The target is pyridoxal phosphate homeostasis protein from Desulfovibrionales.

Target sequence: MSRAEQLKENYEQVLEELKEACVQARRNPEEVKLVAVSKKHSSKDIEFLAQLGQKDFGENYVQEVLAKQEELKNLSLNWHFIGALQTNKAKYVAGKFSLIHSVDRVKLARELDKQAKKKGVIQEILIQVNLGKEEQKAGVEEEGLFSLVEEVLKLKQLKLKGLMTLPPCWCGEKVRPLFARLRELKEAIEKRFALSLPHLSMGMTQDFKEAISEGATLVRIGTRIFGPRI

Starting minibinder: SYREKLAEMAKLVKKYLGPKDERLRRRFQRIRRYFLENGPKGMKAAILRFIFALQQKFPDDEEMQYLVDRIMAIIYA

This is the structural model for those sequences.
């Protein structure tokens, strides 16, 4: 089976499973977007999925995604930055993404705002929340979440669109309470600050059905589509 | 000019990467040779791919992070 045939088969199966999960959760399938996680996969693979209609691609590494954006500049894609972002790299990222999911501290948010202002753009972001065990380093702790939101709302060149979380990969049935908690935190922020936050970025290959049942709007799926990294 | 950028990057690669990984240093020399012969089209992407490979091989090396940061500044200058 060719690479293209493999990608098509995998992609179509994932789309059907997403649709089924939405129906079972009594949600309109259009409420949930697939973010195809393309880190360490080729620009050719991305181009092929784009020909099948995929617009949203998630990337973790600044240098890699910038190279891909150059190589694929003739395509109209929605790039998502979903990896940890060092503050000193914000100047290369601001304005280059439809959505940055991984803002988890005031220093990063302020630098993104500064760089977006220099470029005359509004950068849409999600705040990444650490709801997992201490084996993870990324994301703001719950205790600091509301304070970070307050600071982000002061930043004129950023638009807060929701929250993201990355629970431990072992989580199976135990992941549902974490997804529910992220939804509850989003709802609390909306009430506290009189906002509408459209996005919950949660759910990956092993748990996107659980995430959809708990209100996910963006699911991040890589290996199910692309296979092992090359 | 792009030639000046390539020369500046080549000096940094020789200084910081040469002592650590001769194969990657030679890879940069092939990249440099290619773009000197063929013009700058696609150079930014090729250099970004090269420094991503550096980061993957030397993820916790402060000198390599410095090298990466310097090359980024040059290509976006």
């Amino acid at each position: 089976m060719s690479r293209a045939e493999q990608l098509k088969e995998n992609y179509e199966q994932v789309l059907e499973e997403l649709k089924e999960a939405c129906v079972q959760a009594r949600r309109n399938p259009e409420e949930v977007k697939l973010v195809a996680v393309s880190k360490k996969h080729s620009s050719k693979d991305i181009e092929f999925l784009a020909q099948l209609g995929q617009k949203d691609f998630g990337e973790n590494y600044v240098q890699e995604v910038l190279a891909k954006q150059e190589e694929l500049k003739n395509l109209s894609l929605n790039w998502h930055f979903i990896g940890a972002l060092q503050t000193n790299k914000a100047k290369y990222v601001a304005g280059k993404f439809s959505l940055i999911h991984s803002v988890d501290r005031v220093k990063l948010a302020r630098e993104l705002d500064k760089q977006a202002k220099k470029k005359g753009v509004i950068q849409e972001i999600l705040i990444q929340v650490n709801l997992g065990k201490e084996e993870q380093k990324a994301g703001v702790e719950e205790e600091g979440l509301f304070s970070l939101v307050e600071e982000v709302l002061k930043l004129k060149q950023l638009k807060l669109k929701g929250l993201m979380t990355l629970p431990p990969c072992w989580c199976g049935e135990k992941v549902r309470p974490l997804f529910a908690r992220l939804r509850e935190l989003k709802e609390a922020i909306e009430k506290r600050f009189a906002l509408s936050l459209p996005h919950l970025s949660m759910g990956m290959t092993q748990d996107f059905k659980e995430a959809i049942s708990e209100g996910a709007t963006l699911v991040r799926i890589g290996t199910r589509i692309f296979g092992p990294r090359i | 000019s792009y030639r000046e950028k390539l020369a500046e990057m080549a000096k940094l690669v020789k200084k910081y990467l040469g002592p650590k990984d001769e194969r990657l240093r030679r890879r940069f020399q092939r990249i440099r040779r290619y773009f000197l012969e063929n013009g700058p089209k696609g150079m930014k992407a090729a250099i970004l791919r090269f420094i991503f490979a550096l980061q993957q091989k030397f993820p916790d090396d402060e000198e390599m992070q410095y090298l990466v940061d310097r090359i980024m500044a040059i290509i976006y200058a």

Every structure and binding effect described here is a computational prediction rather than a measurement.

The first mutant is Q55H, in helix 3 of the binder, where Gln55 only grazes the target's Gln63 and Lys89. It scores below the starting design, which remains the current lead. His55 finds no stable partner. Target Gln63 gives up the binder's Leu48 and Met72 for Phe52, and binder Asp69 gains a salt bridge to target Lys89. The stiffer ring may unsettle the packing around Gln63 at a cost the salt bridge cannot repay.

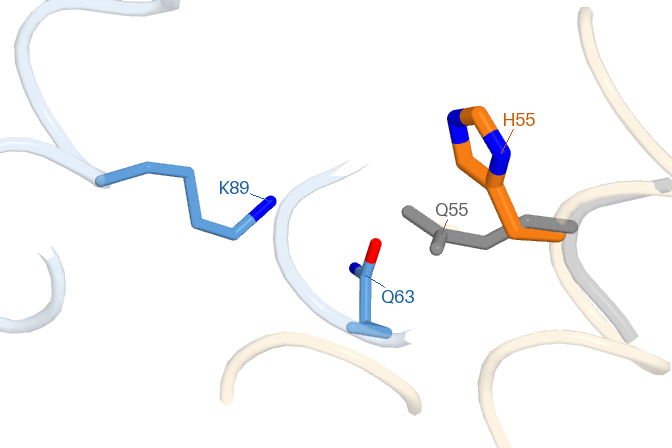
Q55H, with the old side chain in gray, the new one in orange, and target Gln63 and Lys89 in blue. Each close-up shows one of several predicted models, with close polar atoms joined by dashes; the description keeps to bonds found in a majority of the models.

L54I changes the neighboring Leu54, which has no lasting contact with the target. The substitution is predicted to be advantageous, and this mutant becomes the current lead. Ile54 also stays off the target, and binder Tyr76 loses touch with target Leu66. The contacts do not explain the gain, which may arise from packing within the binder.

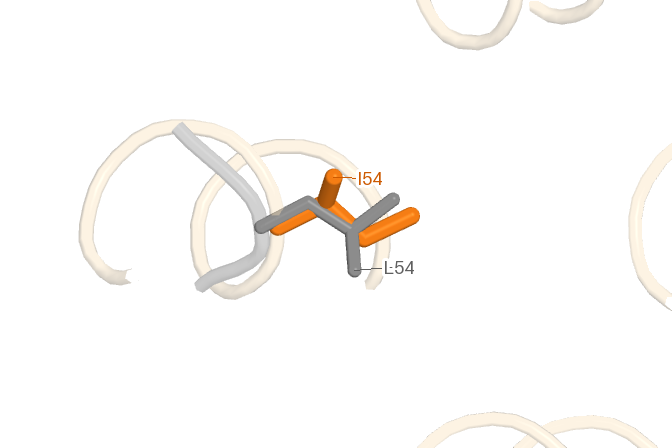
L54I, with no target residue near enough to be drawn.

In K44A, the residue replaced is Lys44 of helix 3, which rests against the target's Glu70. The result is a predicted loss, so lysine stays. Ala44 makes no persistent contact, although binder Asp69 picks up a hydrogen bond to target Asn88 and Tyr76 returns to target Leu66. A long, positively charged side chain probably suits the acidic Glu70, and a methyl group offers neither reach nor charge.

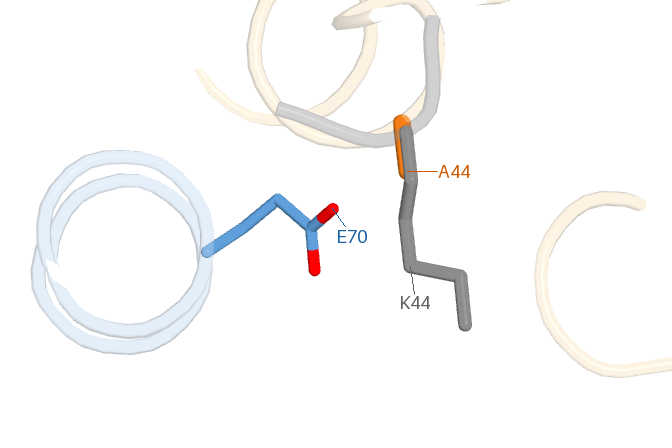
K44A beside target Glu70.

K44N exchanges the same lysine, lying against target Glu70, for a short, neutral amide. This is predicted to diminish binding relative to the current lead. Asn44 fails to engage the target, and the renewed contact between binder Tyr76 and target Leu66 again does not compensate. Polarity alone seems a poor substitute for what lysine supplies.

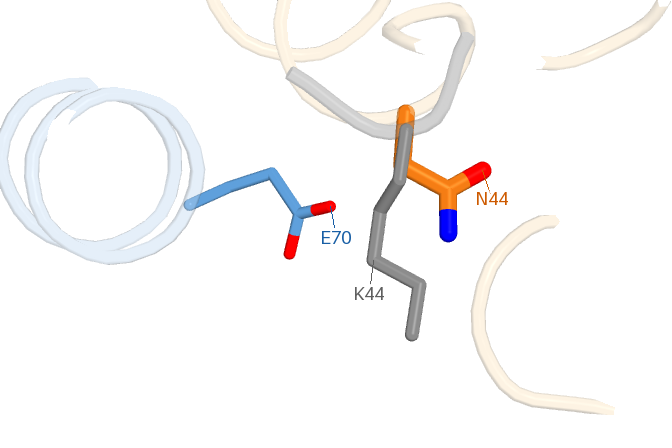
K44N, shown with Glu70 of the target.

One turn along helix 3, L48F alters a leucine nestled among the target's Gln63, Leu66 and Ala67. It is predicted to be severely damaging and is set aside. The binder can no longer be placed reliably, so there are no new contacts to read. Leucine presumably fits closely against this target helix, leaving little room for a broad, rigid ring.

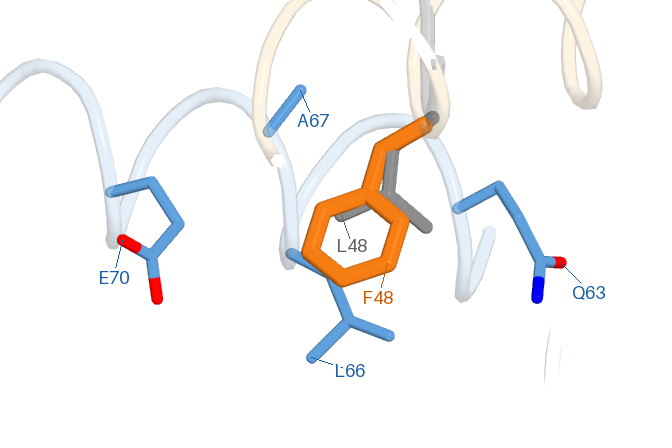
L48F among target Gln63, Leu66, Ala67 and Glu70.

F52Y adds a hydroxyl to Phe52 of helix 3, whose ring meets target Tyr61, Gln63 and Glu64 in the current lead. The mutant scores far below that lead. No dependable model of the complex emerges, which leaves the cause uncertain. The site may need a nonpolar ring of just this size, since a buried hydroxyl demands both space and a hydrogen-bonding partner.

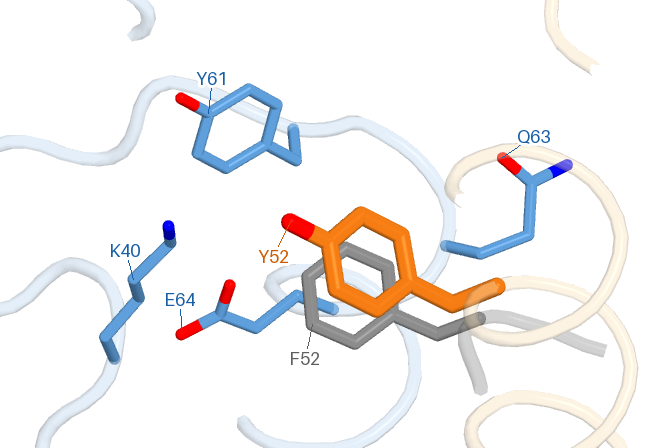
F52Y with target Lys40, Tyr61, Gln63 and Glu64.

With A45H, an imidazole replaces the small Ala45 side chain, which sits on helix 3 against the target's Glu71. A large predicted loss follows, and alanine is retained. The binder's position on the target becomes uncertain. A likely reading is that the two helices approach too closely here to admit a ring.

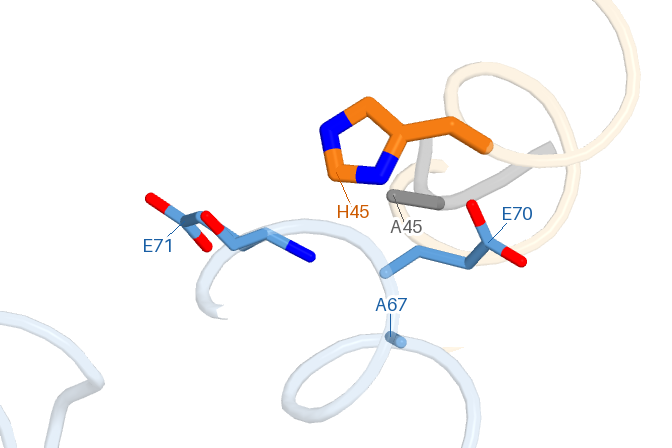
A45H near target Ala67, Glu70 and Glu71.

I51L shifts the branch point of Ile51, a helix 3 residue leaning on target Gln63. It is predicted to boost binding and joins L54I in the current lead. Leu51 itself only brushes Gln63, but binder Gln55 now settles against that residue. Moving the branch away from the backbone may let the neighbors fit better, and leucine's greater preference for helices could also help.

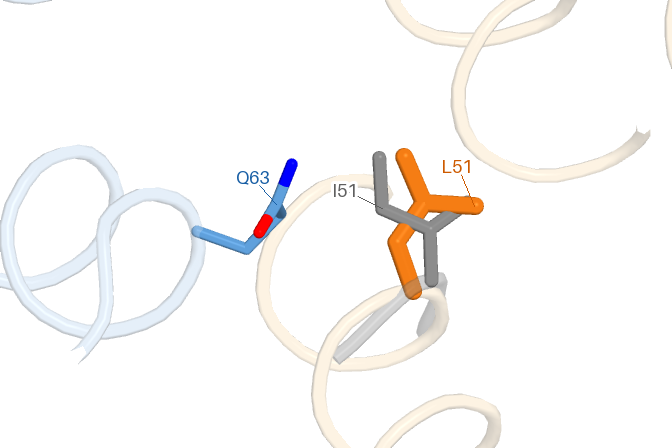
I51L next to target Gln63.

A45W puts tryptophan in place of the binder alanine that touches target Glu71. Against the current lead, this is predicted to be highly damaging. As with histidine, no trustworthy bound arrangement is found. Two chemically different rings faring so poorly suggests that bulk is the problem.

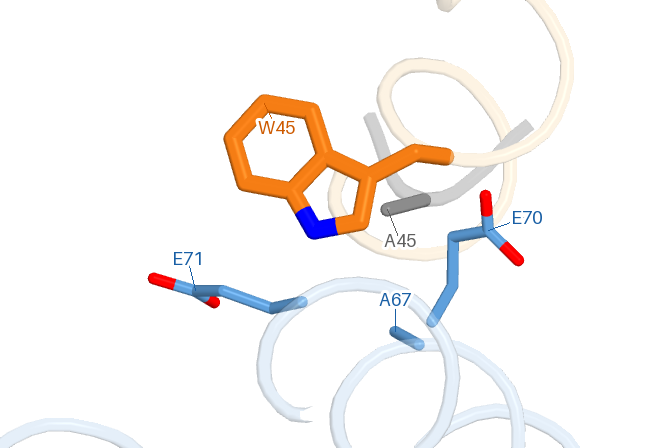
A45W with Ala67, Glu70 and Glu71 of the target.

K44Y brings an aromatic side chain to the spot where binder Lys44 meets target Glu70. The predicted loss is large, and the substitution is dropped. This time the complex cannot be modelled with confidence. Like alanine and asparagine, tyrosine removes the positive charge, and its rigid bulk may add a steric penalty that the smaller residues escape.

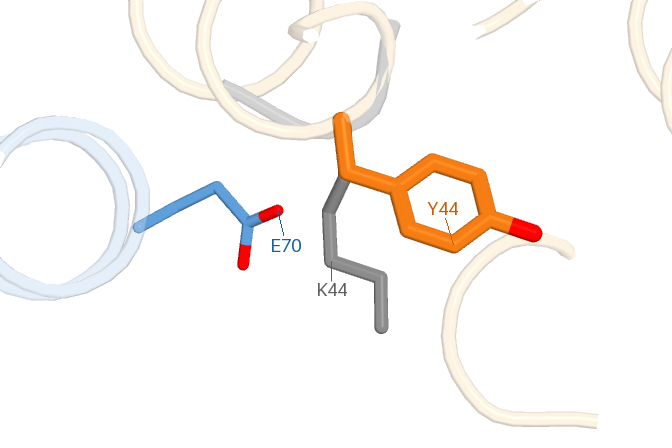
K44Y alongside target Glu70.

In F52R, arginine replaces the binder ring that now lies against target Tyr61 and Glu64. This is predicted to diminish binding sharply. Although arginine could in principle pair with Glu64, there is no reliable bound structure to support that. The position probably depends on a flat, nonpolar surface, and a charged group would be costly to strip of water.

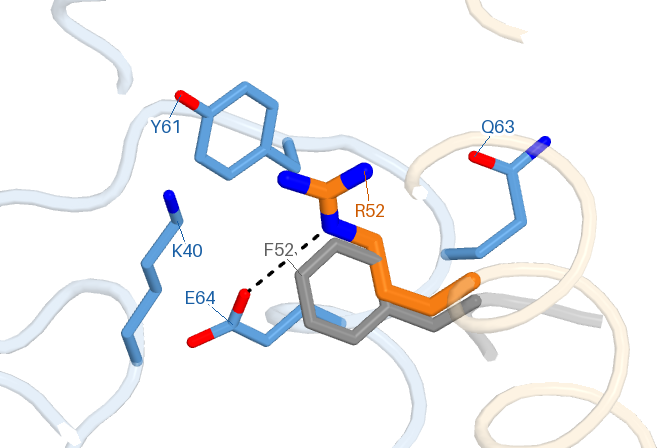
F52R amid target Lys40, Tyr61, Gln63 and Glu64.

Over in helix 4, I75L changes Ile75, which does not consistently touch the target. The mutant scores above the current lead and takes its place, carrying L54I and I51L along. Leu75 has no regular target partner either, and no contacts change elsewhere, so the interface offers no explanation. A more stable helix or better internal packing is plausible.

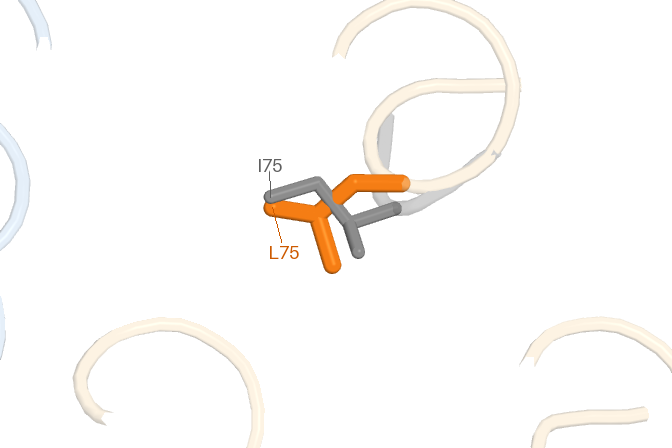
I75L, with no target residue within drawing range.

F52V trades the binder's Phe52, still against target Tyr61 and Glu64, for a smaller branched hydrophobe. It scores far below the current lead. Val52 touches target Gln63 and Glu64 but not Tyr61, and Gln63 gains a contact with binder Val68 while losing its packing with Gln55. Hydrophobicity alone appears insufficient without a ring that reaches Tyr61.

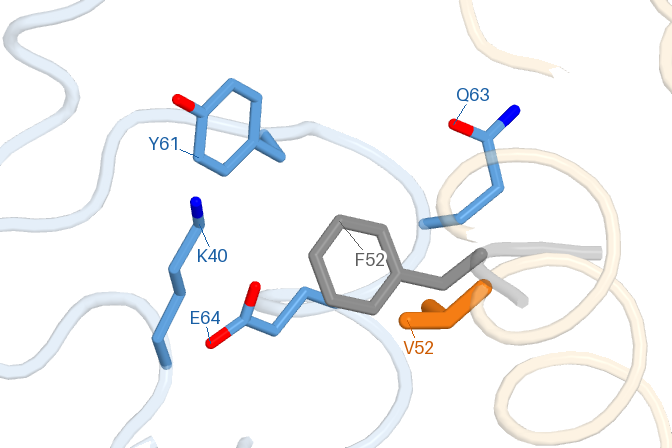
F52V, shown with target Lys40, Tyr61, Gln63 and Glu64.

F52A removes altogether the ring that spans target Tyr61 and Glu64. The outcome is a heavy predicted loss, so phenylalanine stays. Ala52 contacts target Gln63 and Glu64 but misses Tyr61, and binder Gln55 loses both its hydrogen bond and its packing with Gln63. A new salt bridge from binder Lys44 to target Glu70 does not make up the difference. Taken together, the substitutions at position 52 suggest a need for phenylalanine's reach without added polarity.

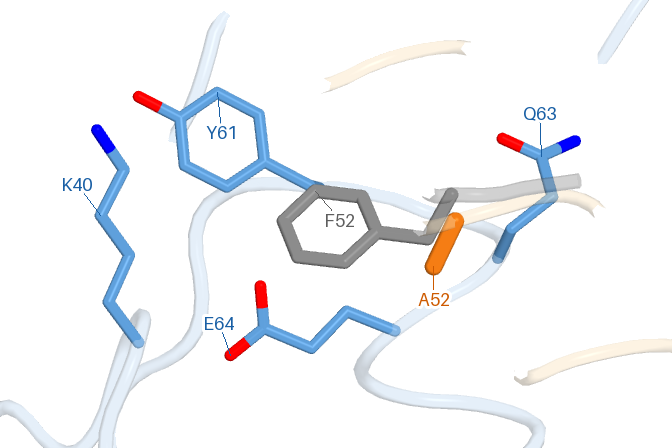
F52A near target Lys40, Tyr61, Gln63 and Glu64.

M72Y concerns Met72 of helix 4, which lies against both Gln63 and Tyr92 of the target. The substitution is predicted to be very damaging and is not kept. The mutant has no well-defined placement on the target. Flexible methionine can probably adapt to a space between these residues that a stiff phenol cannot occupy.

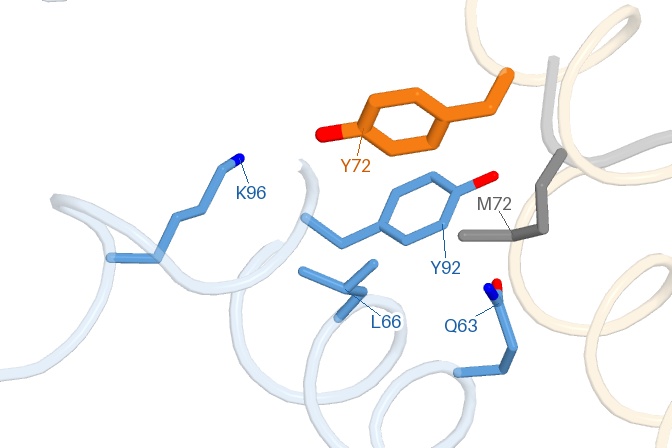
M72Y with target Gln63, Leu66, Tyr92 and Lys96.

L48Q introduces an amide where binder Leu48 fits against target Gln63, Leu66 and Ala67. Binding is predicted to diminish greatly compared with the current lead. No credible complex is obtained, so the reason must be inferred. Glutamine is near leucine in size but poorly suited to the nonpolar Leu66 and Ala67, and together with L48F this suggests that both shape and hydrophobicity matter.

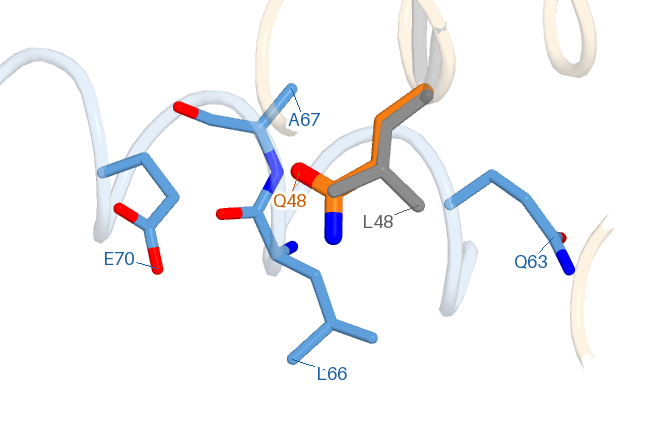
L48Q laid onto the earlier design's pose, with target Gln63, Leu66, Ala67 and Glu70.

The best design overall is I51L/L54I/I75L, which scores far above the start and has a confidently predicted interface.

Its sequence: SYREKLAEMAKLVKKYLGPKDERLRRRFQRIRRYFLENGPKGMKAAILRFLFAIQQKFPDDEEMQYLVDRIMAILYA

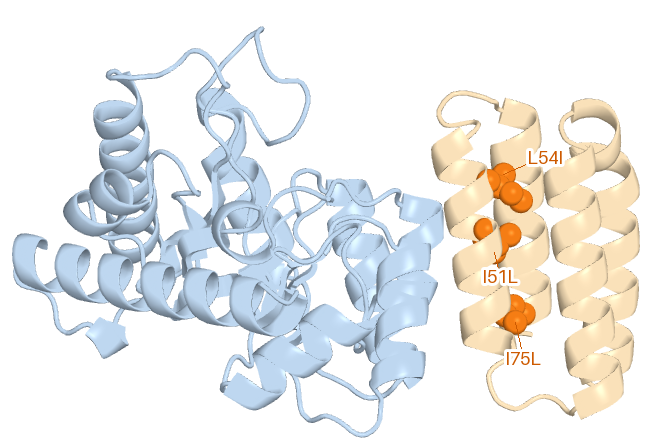
The whole final complex, with the target in pale blue, the binder in pale orange and the I51L/L54I/I75L side chains as orange spheres.

For this target, the predictions favor a binder whose helix 3 fits closely along the stretch from Tyr61 to Glu71. They call for a nonpolar ring at binder position 52, against target Tyr61 and Glu64; leucine at 48, against Gln63, Leu66 and Ala67; and a small alanine at 45, against Ala67 and Glu71. Long basic side chains suit the nearby acids. Binder Lys44 is preferred beside target Glu70, while Arg49, which is never varied, forms a salt bridge with target Glu71 and a hydrogen bond with Ser43.

Target Gln63 is a hub, also contacted by the binder's Leu51, hydrogen-bonding Gln55 and flexible Met72. Helix 4 holds target Tyr92 through Met72, Tyr76 and a backbone hydrogen bond from Ala73, and its Asp69 hydrogen-bonds to target Asn88, though of these only Met72 is tested.

The predictions disfavor rings at binder positions 44, 45, 48, 55 and 72, polar groups at 48 and 52, and shorter side chains at 44 and 52. They favor keeping those contact residues intact and making subtle changes of shape beside or behind them, with leucine at 51 and 75 and isoleucine at 54.